User: The target is the HigA family addiction module antidote protein from Acidaminococcus.

Target sequence: MSNTIVYEDGTAFHPGSYLEDLLDDWQMTPAQFAHKLGKPLETVDQLLAGEIPVDLELASKLEEATEISAAAWLNLQFMFDEKVEAHKK

Starting nanobody, numbered sequentially along the chain: EVQLVESGGGLVQPGRSLTLSCAASGFSISDYSLTWYRQAPGKQRELVAFIRETRGKYADSVKGRFTISRDNAKNSIYLQMNSLRPEDTALYYCAAQRLNPYNLRDSKEYWGQGTQVTVSS

Predicted structure:
């Protein structure tokens, strides 16, 4: 599971790492969250692994399921993408 | 006093264009991500466009037709809506957020009241 990338000058956290923390706090399985989110378990597993981006549709569903705003999820995705891009050169 | 005030809505025929504006006061939008939402009667709110810096992201239903932009010097957010369709009929409103990545629930968030867009023959 690679929802976190460690660089010399800091760490890039995929939104999936934030979701992982939420699920741990709630003691909720990925399967239970998939039902709450209204998405297949495969989608939740991919998100937790940092394998898919949060787009506007997924951000809206995450807001409904987590009560964390869609804009926050999109900002987290932006920050991850910016950090990754900065290390490609 | 913090405000976001939308304008530019109206009644237009299908295929036409509109530009929505959102004027911010009481804070600078420079540190904020910006969004446009829409809500049609009896439907859930839909996030249609998002911008953090210069590159917009869009819902599939509007991609290629709508463009979000920001002018930090004018403290304003815009939504250019081209090739309007009847299904774009909704109350459109803007929002601004400053993310706190150390505590997502502490993120600052401001909302506008909305401007009506009606696309009808």
């Amino acid at each position: 599971m690679s929802n976190t990338i460690v660089y010399e000058d800091g760490t890039a956290f995929h939104p999936g790492s934030y979701l992982e923390d939420l699920l741990d706090d709630w003691q909720m399985t990925p399967a239970q969250f998939a039902h709450k989110l209204g998405k297949p378990l495969e989608t939740v597993d991919q998100l937790l692994a940092g394998e898919i981006p949060v787009d506007l549709e997924l951000a809206s569903k995450l807001e409904e399921a987590t009560e964390i705003s869609a804009a926050a999820w999109l900002n987290l995705q932006f920050m991850f993408d910016e950090k990754v891009e900065a290390h490609k050169k | 006093e913090v405000q976001l005030v939308e304008s530019g809505g109206g009644l237009v025929q299908p295929g036409r264009s509109l530009t929505l504006s959102c004027a911010a006061s009481g804070f600078s939008i420079s540190d904020y991500s910006l969004t446009w939402y829409r809500q049609a009667p009896g439907k859930q709110r839909e996030l249609v466009a998002f911008i953090r810096e210069t590159r917009g992201k869009y819902a599939d239903s509007v991609k290629g037709r709508f463009t979000i932009s920001r002018d930090n010097a004018k403290n304003s957010i815009y939504l250019q809506m081209n090739s309007l369709r009847p299904e774009d009929t909704a109350l459109y409103y803007c929002a601004a957020q400053r993310l706190n990545p150390y505590n997502l629930r502490d993120s600052k968030e401001y909302w506008g009241q909305g401007t009506q867009v009606t696309v009808s023959s």

Model: Every statement about binding here, like every structure, comes from prediction rather than measurement.

User: What do L99I and S107N do to the binder?

Model: Predicted affinity decreases sharply, so the starting design remains the running best. Leu99, in the binder's CDR3 loop, rests against the target's helical Ala72, Asn75 and Leu76, while binder Ser107 has no lasting contact. The variant cannot be placed reliably, so its contacts are unknown.

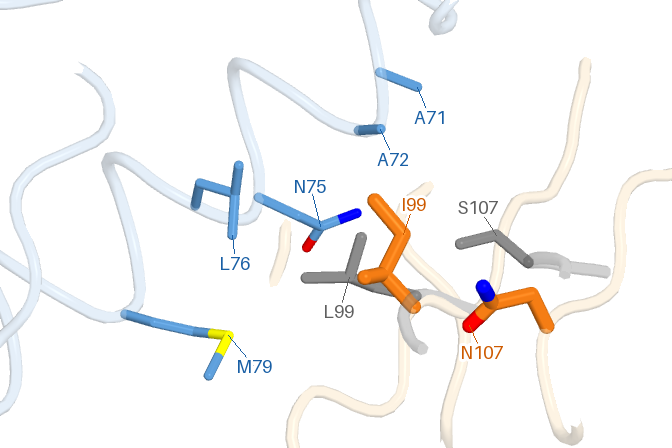
L99I and S107N overlaid on the earlier pose near target Ala72, Asn75 and Leu76, with old side chains gray, new ones orange and target residues blue. In every panel, a dashed line is a polar contact in that particular model; some don't hold up in repeat predictions, and the text doesn't count them.

User: How about R52Y with Y102I?

Model: Computed binding hardly moves, and neither mutation is kept. In CDR2, Tyr52 lies against target Phe78 as arginine did and adds a hydrogen bond to target Glu82. Binder position 102 makes no consistent contact either way. The contacts don't explain why the added bond brings no net gain.

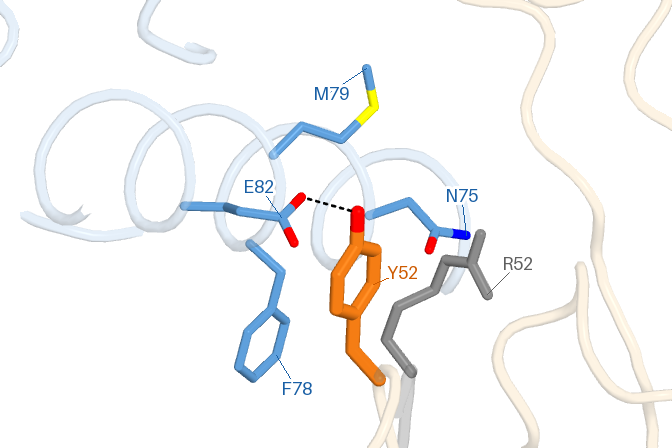
R52Y beside target Phe78 and Glu82.

User: And K57I with L104P?

Model: Predicted affinity increases, making this the running best. Lys57 in CDR2 only grazed the target, whereas Ile57 settles against its Leu74 and Phe78, and binder Phe50 also reaches Phe78. Pro104 in CDR3 keeps leucine's contacts with target Tyr18, Ile68 and Leu76. Better coverage of a hydrophobic patch is a plausible cause, though the mutations are not separated.

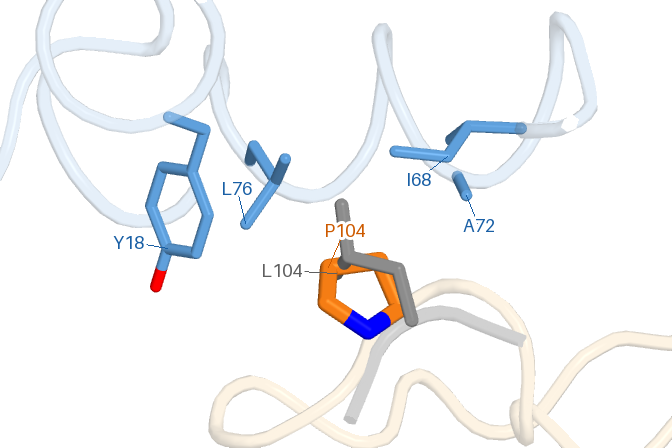
L104P near target Tyr18, Ile68 and Leu76.

User: From there, what happens with I57G and L99I?

Model: Computed binding goes down steeply, and both are dropped. Glycine removes the side chain that met target Leu74 and Phe78, while isoleucine branches closer to the backbone than binder Leu99 and may fit the target helix poorly. No dependable pose emerges to check either idea.

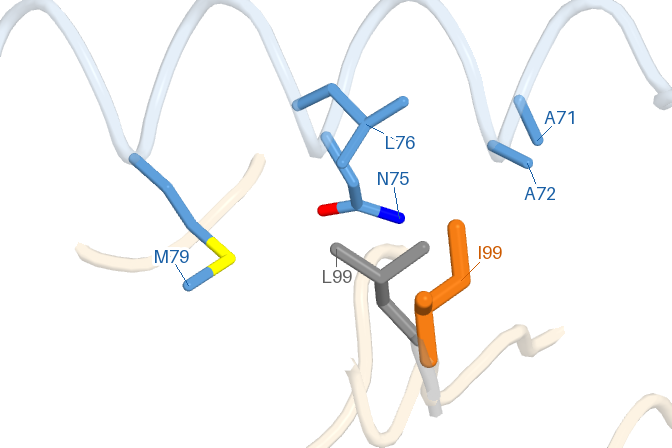
L99I overlaid on the earlier pose, near target Ala72, Asn75, Leu76 and Met79.

User: What about S33G and R105S?

Model: The pair is predicted to be very harmful and is discarded. In CDR1, Gly33 still hydrogen-bonds to target Asn75, now through its backbone, but Ser105 in CDR3 gives up arginine's contact with target Ile68. Binder Gln97 also loses its hydrogen bonds, and new contacts with target Ala71 apparently don't compensate.

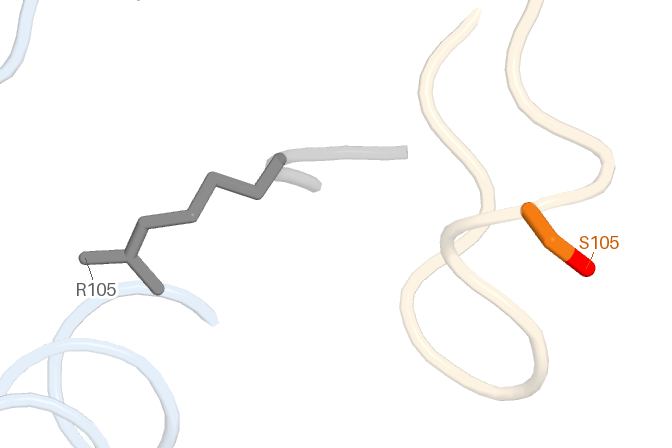
R105S, with the old binder superimposed on the new pose.

User: How do I57R and P101I fare?

Model: Predicted affinity decreases greatly, leaving the running best unchanged. Binder Arg57 merely brushes target Leu56 and Phe78, suggesting that a charged group suits this greasy patch poorly. Ile101 in CDR3 retains proline's backbone hydrogen bond to target Tyr18 and its contact with Met79, but could still share the blame.

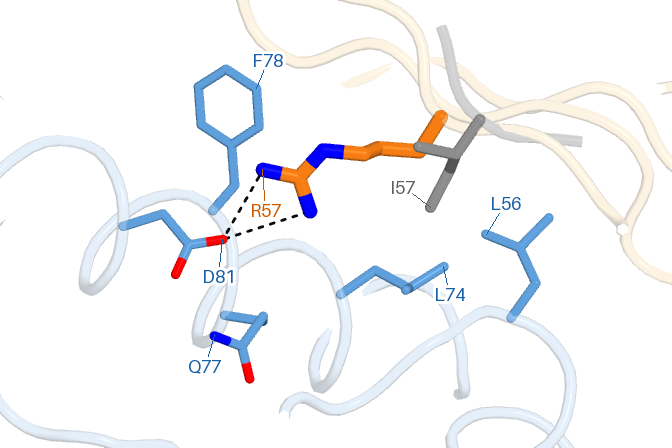
I57R near target Leu56, Leu74 and Phe78.

User: What does Q97F do alone?

Model: It is predicted to be harmless, but offers no gain and is not kept. Gln97 in CDR3 hydrogen-bonds to target Ser69, Asn75 and the Ala72 backbone. Phenylalanine forfeits those bonds and lies against target Ala71, Ala72 and Asn75, so nonpolar contact seems able to stand in for them.

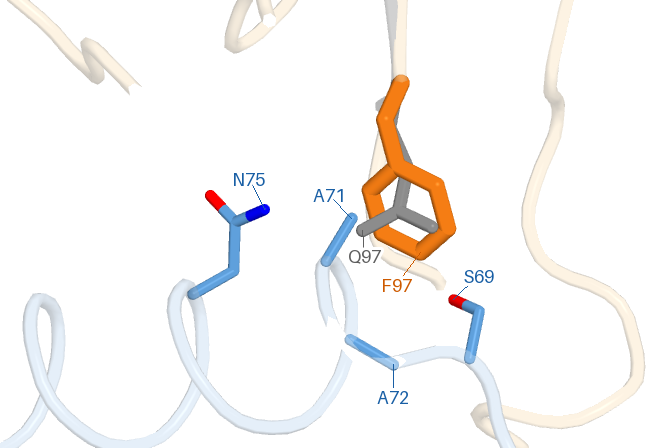
Q97F beside target Ser69, Ala71, Ala72 and Asn75.

User: And L99I together with E109R?

Model: Computed binding goes far down, so neither stays. Binder Ile99 keeps most of leucine's contacts but misses target Met79. Arg109, also in CDR3, loses glutamate's hydrogen bond to target Ser69, and binder Gln97 loses its bonds to Ala72 and Asn75. Either mutation could be unsettling the loop.

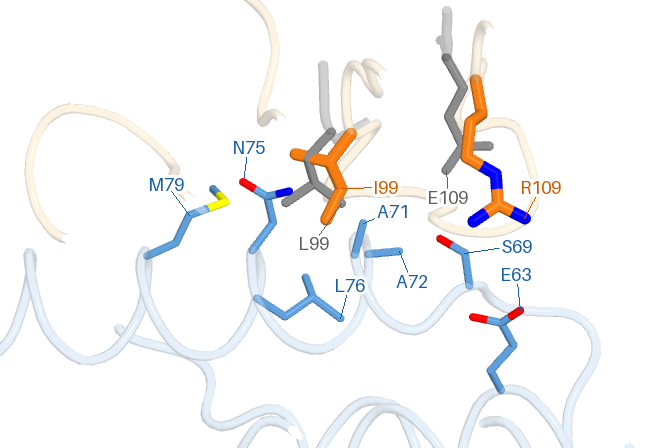
L99I and E109R with target Ser69, Ala72, Asn75 and Met79.

User: What comes of R52Y with E53D?

Model: This step is predicted to be helpful and becomes the running best. Binder Tyr52 trades arginine's salt bridge with target Glu82 for a hydrogen bond and loses the bond to Asn75, but its ring meets Met79 as well as Phe78. Binder Glu53 sat near the like-charged Glu82, while the shorter Asp53 stays clear. Since R52Y brought no gain in its earlier pairing, relief of that repulsion may matter, though the background also differs.

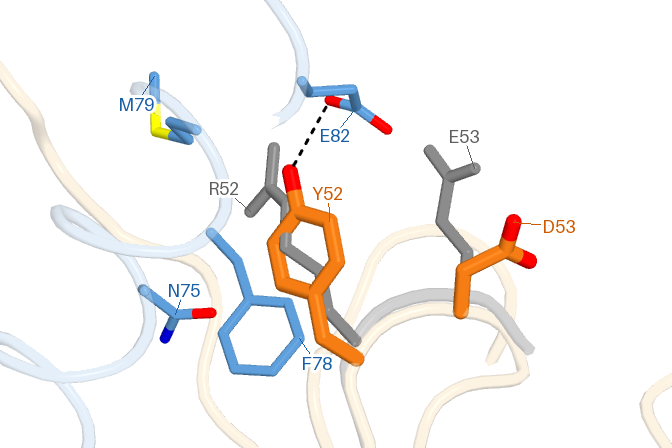
R52Y and E53D near target Phe78, Met79 and Glu82.

User: What about S33R and I57R?

Model: There is a large decrease in predicted affinity, and both are set aside. The binder adopts a different pose. Its Arg33 bonds to target Ser17 and Asp21, where serine had engaged Asn75, and its Arg57 leaves the hydrophobic patch to pair with target Glu20. The original site probably cannot accommodate both long, charged side chains.

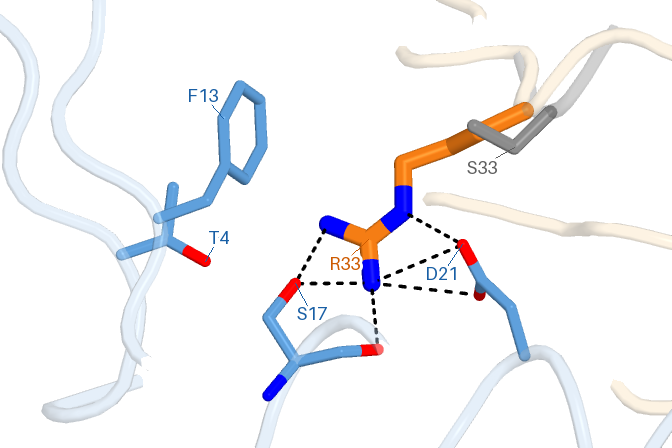
S33R near target Ser17 and Asp21, with the old binder superimposed on the new pose.

User: How does I57P with L99S turn out?

Model: It is predicted to be strongly harmful and is not carried forward. Binder Pro57 still touches target Leu56, Leu74 and Phe78. Binder Ser99 hydrogen-bonds to target Asn75 but no longer reaches Ala72 or Met79. A small polar group may be a poor substitute for leucine's bulk, although proline could also strain CDR2.

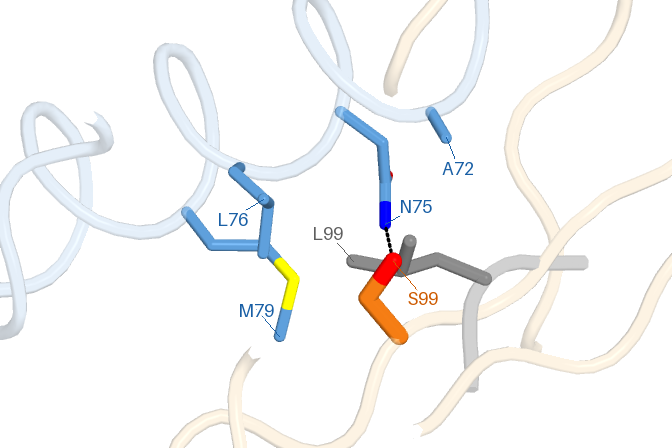
L99S beside target Ala72, Asn75, Leu76 and Met79.

User: And Y52M by itself?

Model: Computed binding goes down, so the binder keeps Tyr52. Methionine holds on to target Phe78 but loses Met79 and Glu82, including the hydrogen bond. This lone mutation suggests that tyrosine's ring and hydroxyl supply something a flexible hydrophobic chain cannot.

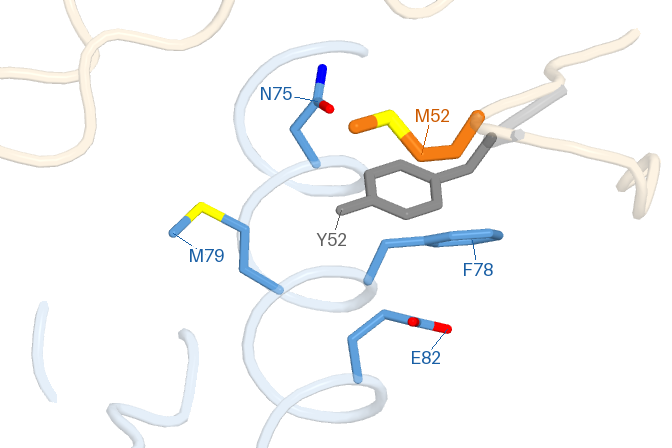
Y52M near target Phe78, Met79 and Glu82.

User: What does P104M do?

Model: Computed binding goes up, and Met104 joins the running best. It touches target Tyr18 and Leu76 just as proline did, so its partners alone don't explain the gain. Elsewhere, binder Thr35 and Tyr37 reach target Ala71 and binder Gln44 meets target Glu64, while some other contacts lapse. Replacing rigid proline may let the binder seat itself better.

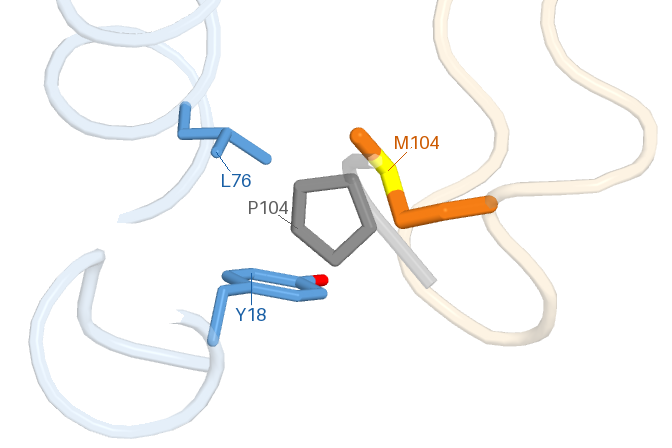
P104M beside target Tyr18 and Leu76, with the old binder superimposed on the new pose.

User: What follows from Y52N and P101A?

Model: Predicted affinity decreases markedly, and the running best stands. Binder Asn52 scarcely reaches target Phe78 and Glu82, probably being too short to replace tyrosine. Binder Ala101 keeps the backbone bond to target Tyr18 but touches Phe13 instead of Met79. Either change may contribute.

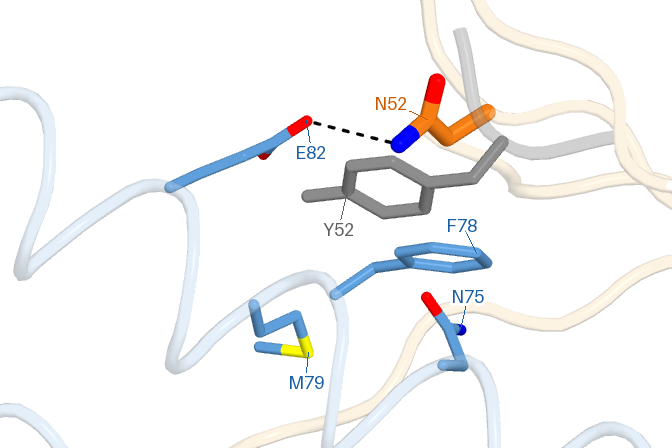
Y52N near target Asn75, Phe78, Met79 and Glu82.

User: How about Y52R with L99K?

Model: Together they are predicted to be very harmful, and neither is retained. Binder Arg52 restores the salt bridge to target Glu82 but loses Met79. Binder Lys99 makes only a backbone hydrogen bond to target Asn75, abandoning Ala72 and Leu76. The cost of burying a charge there is a likely factor.

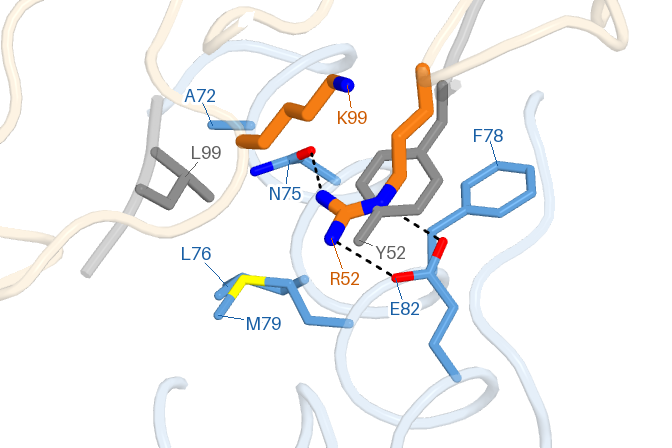
Y52R and L99K with target Ala72, Asn75, Leu76 and Glu82.

User: And F50Y with Y52W?

Model: Computed binding goes down a long way, so both are rejected. In CDR2, Tyr50 still meets target Ala71, Leu74 and Phe78, and swaps close packing against Asn75 for a hydrogen bond to its backbone. Trp52 keeps all of tyrosine's partners. Binder Arg55 loses target Phe78, and binder Gln97 its bond to Ala72. Crowding is possible, but the contacts don't account for so large a drop.

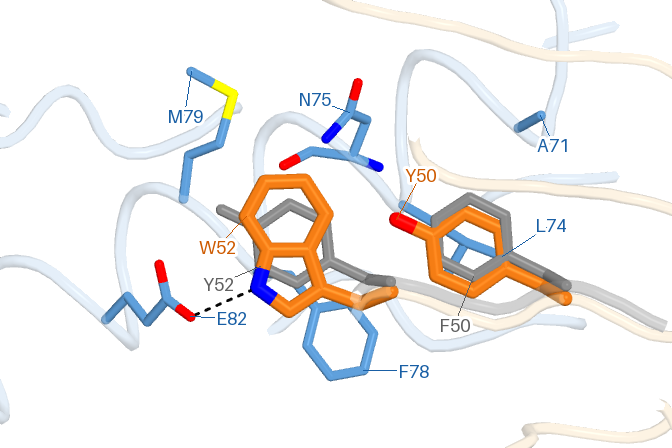
F50Y and Y52W near target Leu74, Asn75, Phe78 and Glu82.

User: Which design is best overall, and what does this target want?

Model: The best carries R52Y, E53D, K57I and L104M, the last by way of proline. Its predicted affinity is far above the starting design's, and its interface is modelled with confidence.

Final sequence: EVQLVESGGGLVQPGRSLTLSCAASGFSISDYSLTWYRQAPGKQRELVAFIYDTRGIYADSVKGRFTISRDNAKNSIYLQMNSLRPEDTALYYCAAQRLNPYNMRDSKEYWGQGTQVTVSS

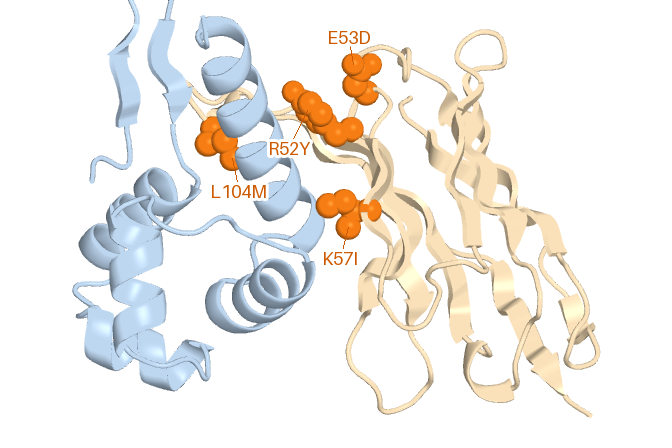
The final complex, with the target pale blue, the binder pale orange and side chains that differ from the start as orange spheres.

The predictions favor hydrophobic coverage of the target's helical surface from Ala71 to Glu82. In the binder's CDR2, that means Phe50, Tyr52 and Ile57 gathered around target Phe78, with the tyrosine bonding to Glu82 and a short Asp53 keeping clear of that charge. In CDR3, they favor leucine at 99 against target Ala72 and Leu76, and methionine over proline at 104 beside target Tyr18. Binder position 97 accepts glutamine or phenylalanine. Binder Ser33, Arg45 and Glu109 supply polar links to target Asn75, Glu63 and Ser69, respectively.

The predictions argue against replacing binder Leu99, even with isoleucine, against glycine, proline or arginine at 57, and against giving up Tyr52 or enlarging both rings at 50 and 52. Most of these warnings rest on paired mutations, so the preferences for Tyr52 and Met104, each examined alone, have the most direct support.